User: The target is a MarR family transcriptional regulator from Methanobrevibacter.

Target sequence: MKIKPTEDEIWGNIGYIKISQSRYKTLKCLSSENLMPTEISKKTRLTPAQVSVALKDMKKKRIVRCMNEEAAKGRIYQCTDLGLRIIETLDETGFNPKD

Starting minibinder: NSPEEELLKKEFEFIIYLVQGDFEKAKKIIKELKKMDADVAELKKEELEEVSGLKTIKARKEFIEKEYGMTFEELAEAFGQEKYKEEVEEIKNQ

This is the structural model for those sequences.
């Protein structure tokens, strides 16, 4: 069962995402499609380390999830409901990351 | 030399200390990270607590591999930190 994220959860993570282009770009990528880390790195031009750290940390914060945890290779990540609401909230506020 | 690049260097250094069981040095990294990004520091504090009960380099390496979803060799290659080449070789062979 998945309960809708609260406003406190959403806003409590807005700063965490905004402060890091690696986190924002990774999350934005996942908001529209499920991707492997190498695909994220290609789409965002982030280094493998940047993507790996962002995914690990955001997974621990339940902002993203891995769809196939038991896979040795080819792990696919997706946005959680919280991750989607964070991106939607940033879009609504007109957030413009550097590019 | 960028803030993000410095953060990544400290994160890999933390991984090395954590896997080696040098928890005093790992705690020092957490304090430094808190000045840079409080959320990262809190996550690393949780990781240290989870690892502190694991008694071998192999067990701590396996925890890190599960967290990142990659082998330690792949993780080290992704970070590309020349400073820790000797430590990486030792850990890989565990």
């Amino acid at each position: 069962m998945k309960i809708k994220p609260t406003e406190d959860e959403i806003w409590g993570n807005i700063g965490y995402i905004k402060i890091s282009q690696s986190r924002y770009k990774t999350l934005k990528c996942l908001s529209s499609e499920n991707l492997m880390p190498t695909e994220i790195s290609k789409k965002t031009r982030l280094t493998p380390a940047q993507v790996s750290v962002a995914l690990k940390d955001m997974k621990k914060k339940r902002i993203v999830r891995c769809m196939n945890e038991e896979a040795a290779k080819g792990r696919i990540y997706q946005c959680t409901d919280l991750g989607l609401r964070i991106i939607e909230t940033l879009d609504e506020t007109g957030f413009n990351p550097k590019d | 030399n960028s803030p993000e690049e410095e953060l990544l260097k400290k994160e890999f250094e933390f991984i090395i200390y954590l896997v080696q069981g040098d928890f005093e040095k790992a705690k020092k990294i957490i304090k430094e990270l808190k000045k840079m990004d409080a959320d990262v520091a809190e996550l690393k504090k949780e990781e240290l607590e989870e690892v502190s009960g694991l008694k071998t380099i192999k067990a701590r390496k396996e925890f890190i591999e599960k967290e990142y979803g990659m082998t330690f060799e792949e993780l080290a290659e992704a970070f590309g930190q020349e400073k820790y080449k000797e430590e990486v070789e030792e850990i890989k062979n565990q």

All structures and outcomes here are computed predictions, not measurements. What does A78I do in the binder's fifth helix?

Expert: It ranks lower, so the starting design remains the template. Both alanine and isoleucine rest against target P48, but the binder adopts a different pose. The branched side chain may be too bulky for the original arrangement.

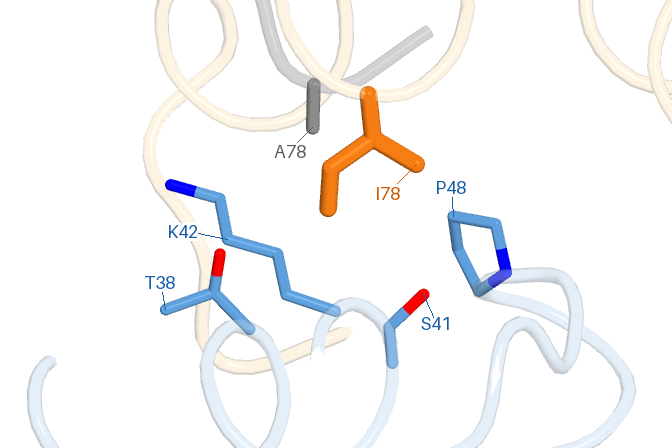
A78I near target T38, S41, K42 and P48, with the old binder laid onto the new pose (old side chain gray, new orange, target residues blue). Each close-up shows one of several predicted models, with close polar atoms joined by dashes; only those that persist from model to model count as bonds in the text.

User: What about V40T, in helix 3?

Expert: This design is predicted to bind more tightly and becomes the template. Valine only grazes target R23 and D57, whereas threonine hydrogen-bonds to R23. A hydroxyl on a similarly sized side chain probably suits these charged surroundings, even though binder L8 loses contact with target V53.

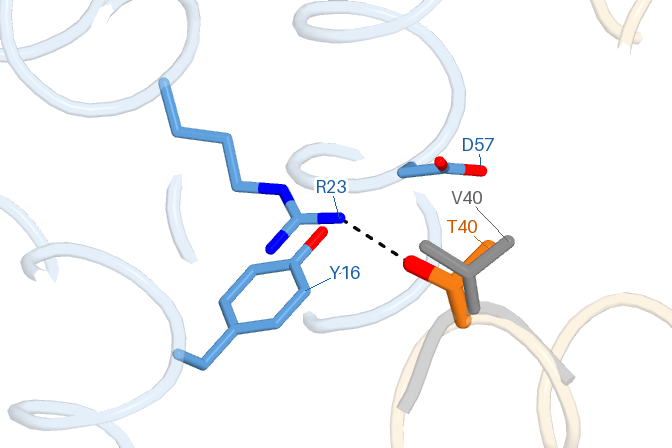
V40T with target Y16, R23 and D57.

User: And K85S, in helix 6?

Expert: The ranking is essentially unchanged, and the template keeps K85. Neither lysine nor serine has a lasting contact with the target, which likely explains the tolerance.

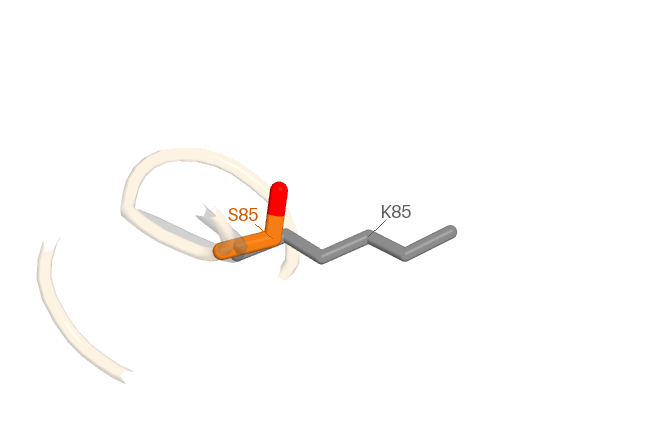
K85S, with no target residue close enough to draw.

User: How does F79W fare in helix 5?

Expert: It ranks far lower and is dropped. Tryptophan lies against target A49 and V53 just as phenylalanine does, and binder K44 even gains a salt bridge to target D57. These contacts don't explain the loss, though the larger ring may fit poorly.

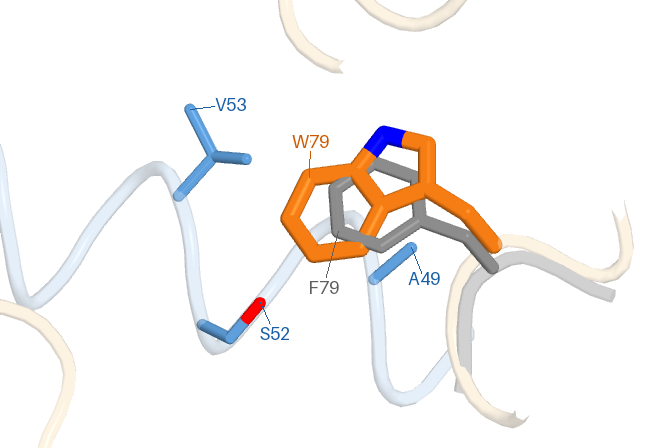
F79W with target A49, S52 and V53.

User: What happens with Y68L, in helix 4?

Expert: Predicted binding is much weaker, so Y68 stays. Leucine keeps tyrosine's contacts with target S52, V53 and K56 and adds a backbone hydrogen bond with S52. Elsewhere, binder E4 gains contacts with target S20 and Q21, while binder L8 and E11 lose their packing against target A49 and V53, respectively. The broad aromatic ring may seat the binder in a way leucine cannot.

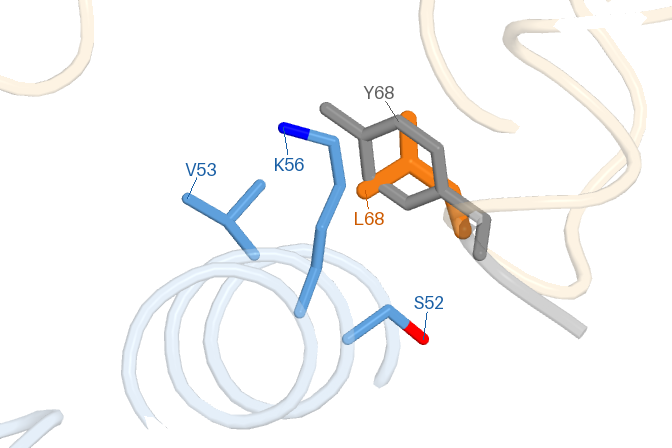
Y68L with target S52, V53 and K56.

User: What does K44R do in helix 3?

Expert: It ranks higher, giving a template with V40T/K44R. In the preceding template, lysine sits near the like-charged target K56 without a steady bridge to target D57. Arginine is also near K56 but forms that salt bridge. Its longer reach and broad guanidinium group plausibly make the carboxylate easier to engage.

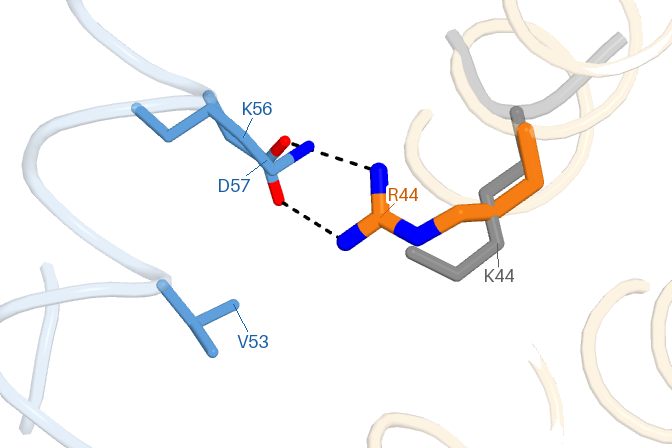
K44R with target V53, K56 and D57.

User: And D37S, in the loop before helix 3?

Expert: The substitution is predicted to be harmful and is not kept. Aspartate nestles against target I19 and forms a salt bridge with target R23. Serine, shorter and uncharged, merely brushes R23, so the lost charge pair and packing are the likely cause.

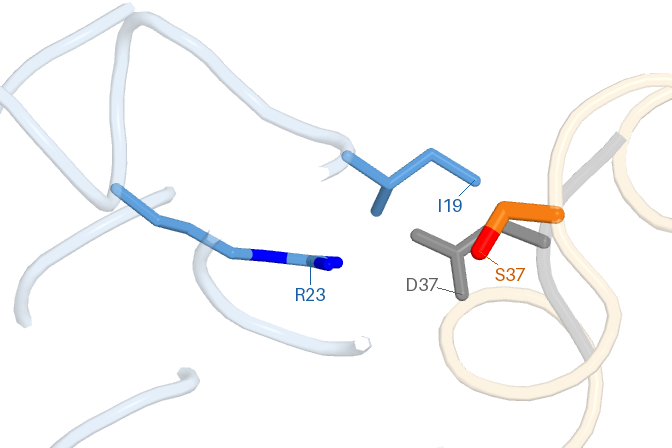
D37S with target I19 and R23.

User: What about V19K, in helix 1?

Expert: This design ranks lower, and valine stays. Neither side chain consistently touches the target, so the contacts offer no explanation. Lysine might disturb the binder's own packing.

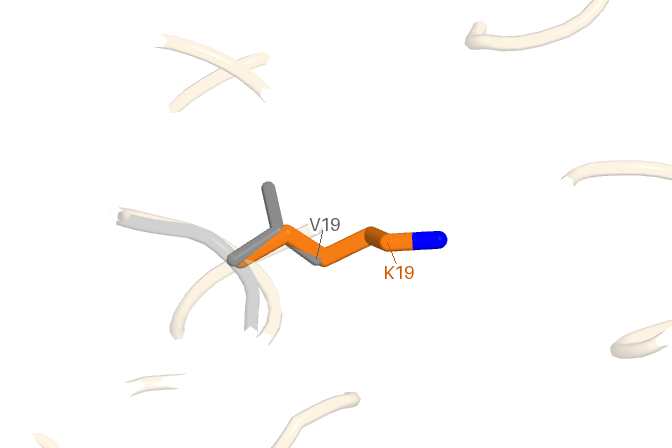
V19K, with no target residue within drawing range.

User: How does R44Q compare with the template?

Expert: It ranks far lower and is discarded. Arginine bridges to target D57, whereas the glutamine design cannot be placed on the target with confidence. A neutral amide should ease repulsion from target K56, so the result suggests that pairing with D57 matters more.

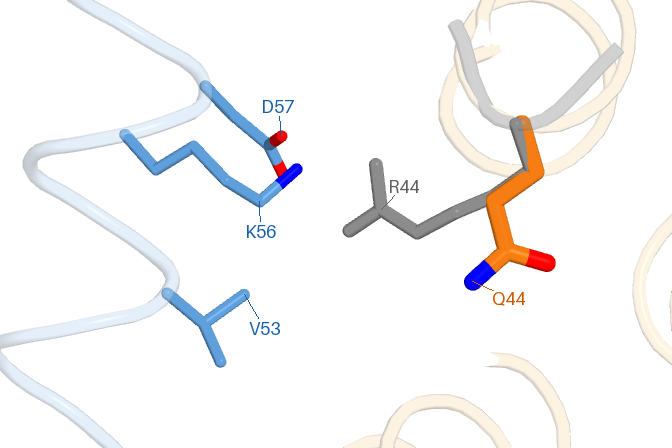
R44Q laid onto the earlier design's pose, with target V53, K56 and D57.

User: What does E50L do in helix 3?

Expert: It is predicted to be harmless, but brings no gain and is not adopted. Glutamate only skims target K60 in the template, and leucine makes no persistent contact. There is apparently little to lose here.

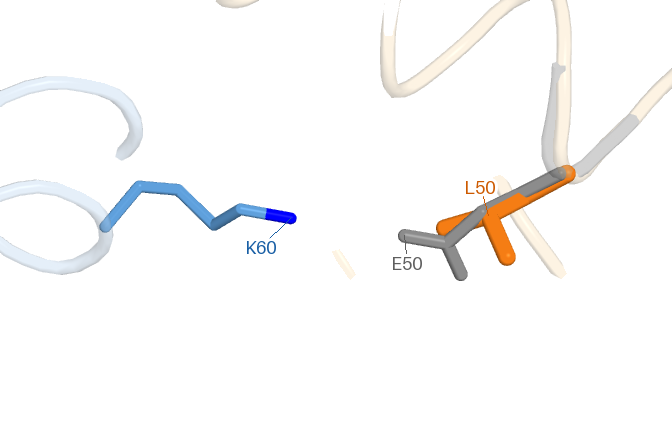
E50L with target K60.

User: And R44Y?

Expert: The design is predicted to bind much more weakly, so R44 stays. The salt bridge to target D57 disappears, and tyrosine lies against target T47 and P48 in a different pose. Together with glutamine, this suggests that a positive charge here helps position the binder.

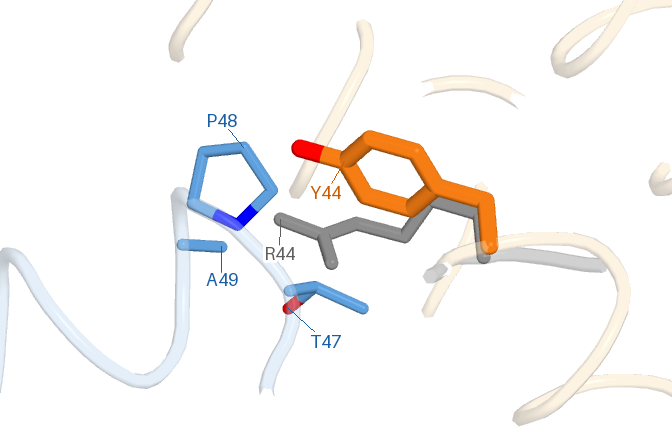
R44Y with target T47, P48 and A49, the old binder laid onto the new pose.

User: What happens with E11I, in helix 1?

Expert: It ranks about level with the template, which stays. Isoleucine preserves glutamate's packing against target V53 and removes a negative charge near target D57. Binder E4, L8 and E47 gain packing against target Q50, V53 and K56, respectively, but binder E67 loses its salt bridge to target K60. These changes may offset each other.

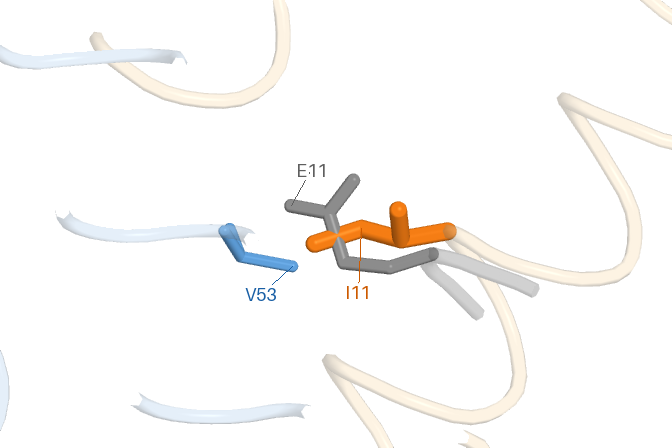
E11I with target V53.

User: What about E11D?

Expert: The ranking hardly moves, and E11 is retained. Aspartate still touches target V53, and the shorter side chain no longer brings its charge close to target D57. That repulsion seems to cost little.

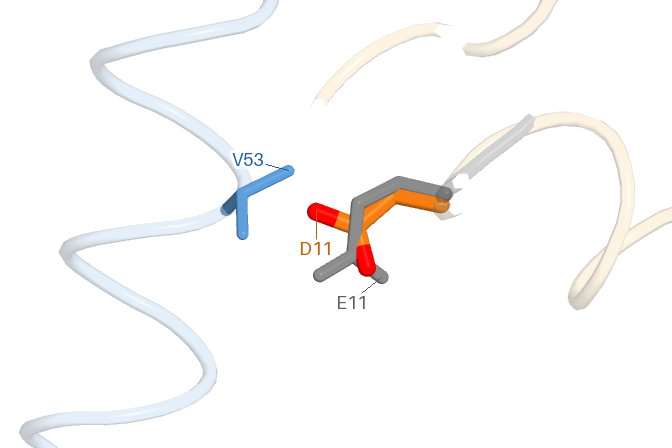
E11D with target V53.

User: And E11N?

Expert: Predicted binding is about the same, leaving the template unchanged. Neutral asparagine also rests on target V53 and avoids the like-charge pairing with target D57. Every residue tried here maintains the V53 contact, which may be all this position needs.

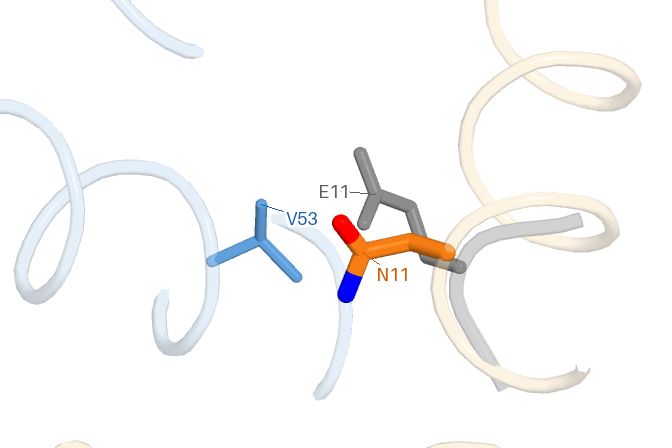
E11N with target V53.

User: How does L8I fare in the same helix?

Expert: It is predicted to be harmless, with no advantage, so L8 remains. Leucine and isoleucine both lie against target A49 and Q50, and this patch appears to accept either hydrophobic shape.

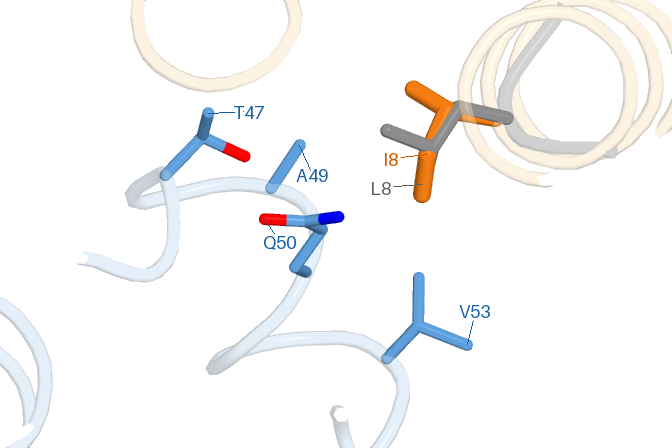
L8I with target T47, A49, Q50 and V53.

User: What does E4D do, near the start of that helix?

Expert: It ranks about the same and is not carried forward. Glutamate hydrogen-bonds to target Q50, while the shorter aspartate only lightly touches target Q21, S22 and Q50. That bond probably contributes little.

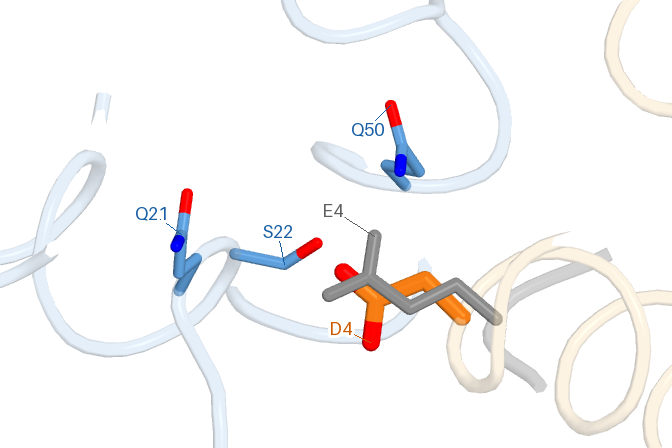
E4D with target Q21, S22 and Q50.

User: What about Y68K?

Expert: It ranks far lower, and the template stands. Tyrosine covers target S52, V53 and K56, but with lysine no reliable pose emerges. A positive charge beside K56 may be unfavorable, though neutral leucine's poor showing suggests that losing tyrosine is itself costly.

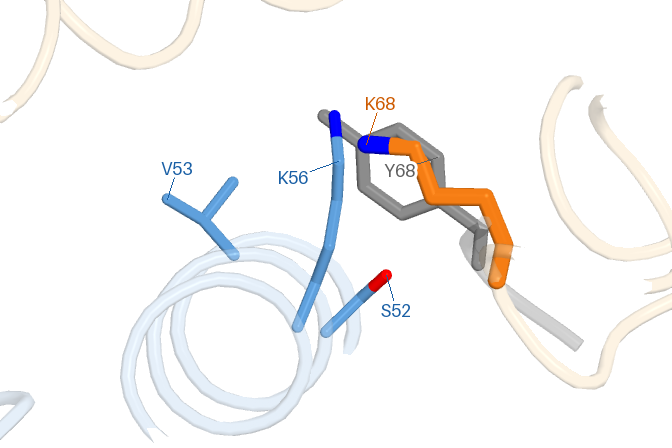
Y68K with target S52, V53 and K56.

User: Which design is best overall?

Expert: The template carrying V40T/K44R ranks far higher than the start, and its interface is predicted with confidence.

Final sequence: NSPEEELLKKEFEFIIYLVQGDFEKAKKIIKELKKMDADTAELRKEELEEVSGLKTIKARKEFIEKEYGMTFEELAEAFGQEKYKEEVEEIKNQ

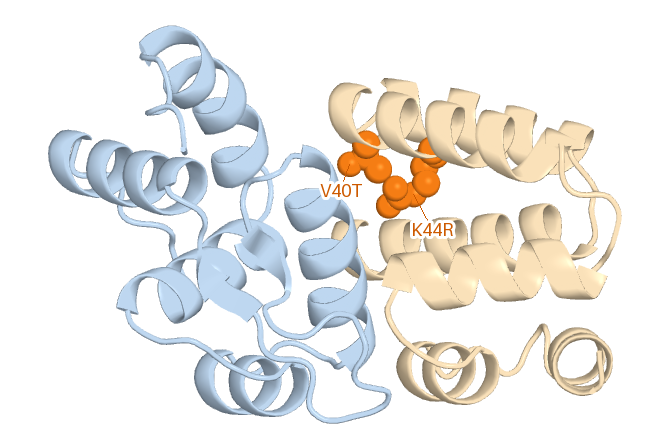
The final complex, with the target pale blue, the binder pale orange and side chains that differ from the start as orange spheres.

User: What does this target want from a binder?

Expert: The predictions favor matched polar partners beside a closely fitted aromatic patch. Target R23 is well served by an acid at binder position 37 and a small hydroxyl-bearing side chain at 40. Target D57 favors a positive residue at binder position 44, with arginine ahead of lysine. Binder E47 and E67 also pair with target K56 and K60, respectively, though neither is tested by substitution.

For packing, the predictions favor binder Y68 over target S52, V53 and K56, binder F79 against target A49 and V53, and a small A78 beside target P48. Binder positions 4, 8, 11, 50 and 85 tolerate the substitutions tried, without benefit.

The changes to avoid are removing the charge at binder position 37 or 44, adding bulk at 78 or 79, and replacing Y68 with leucine or lysine. Lysine at binder position 19 is also disfavored, despite lying away from the target.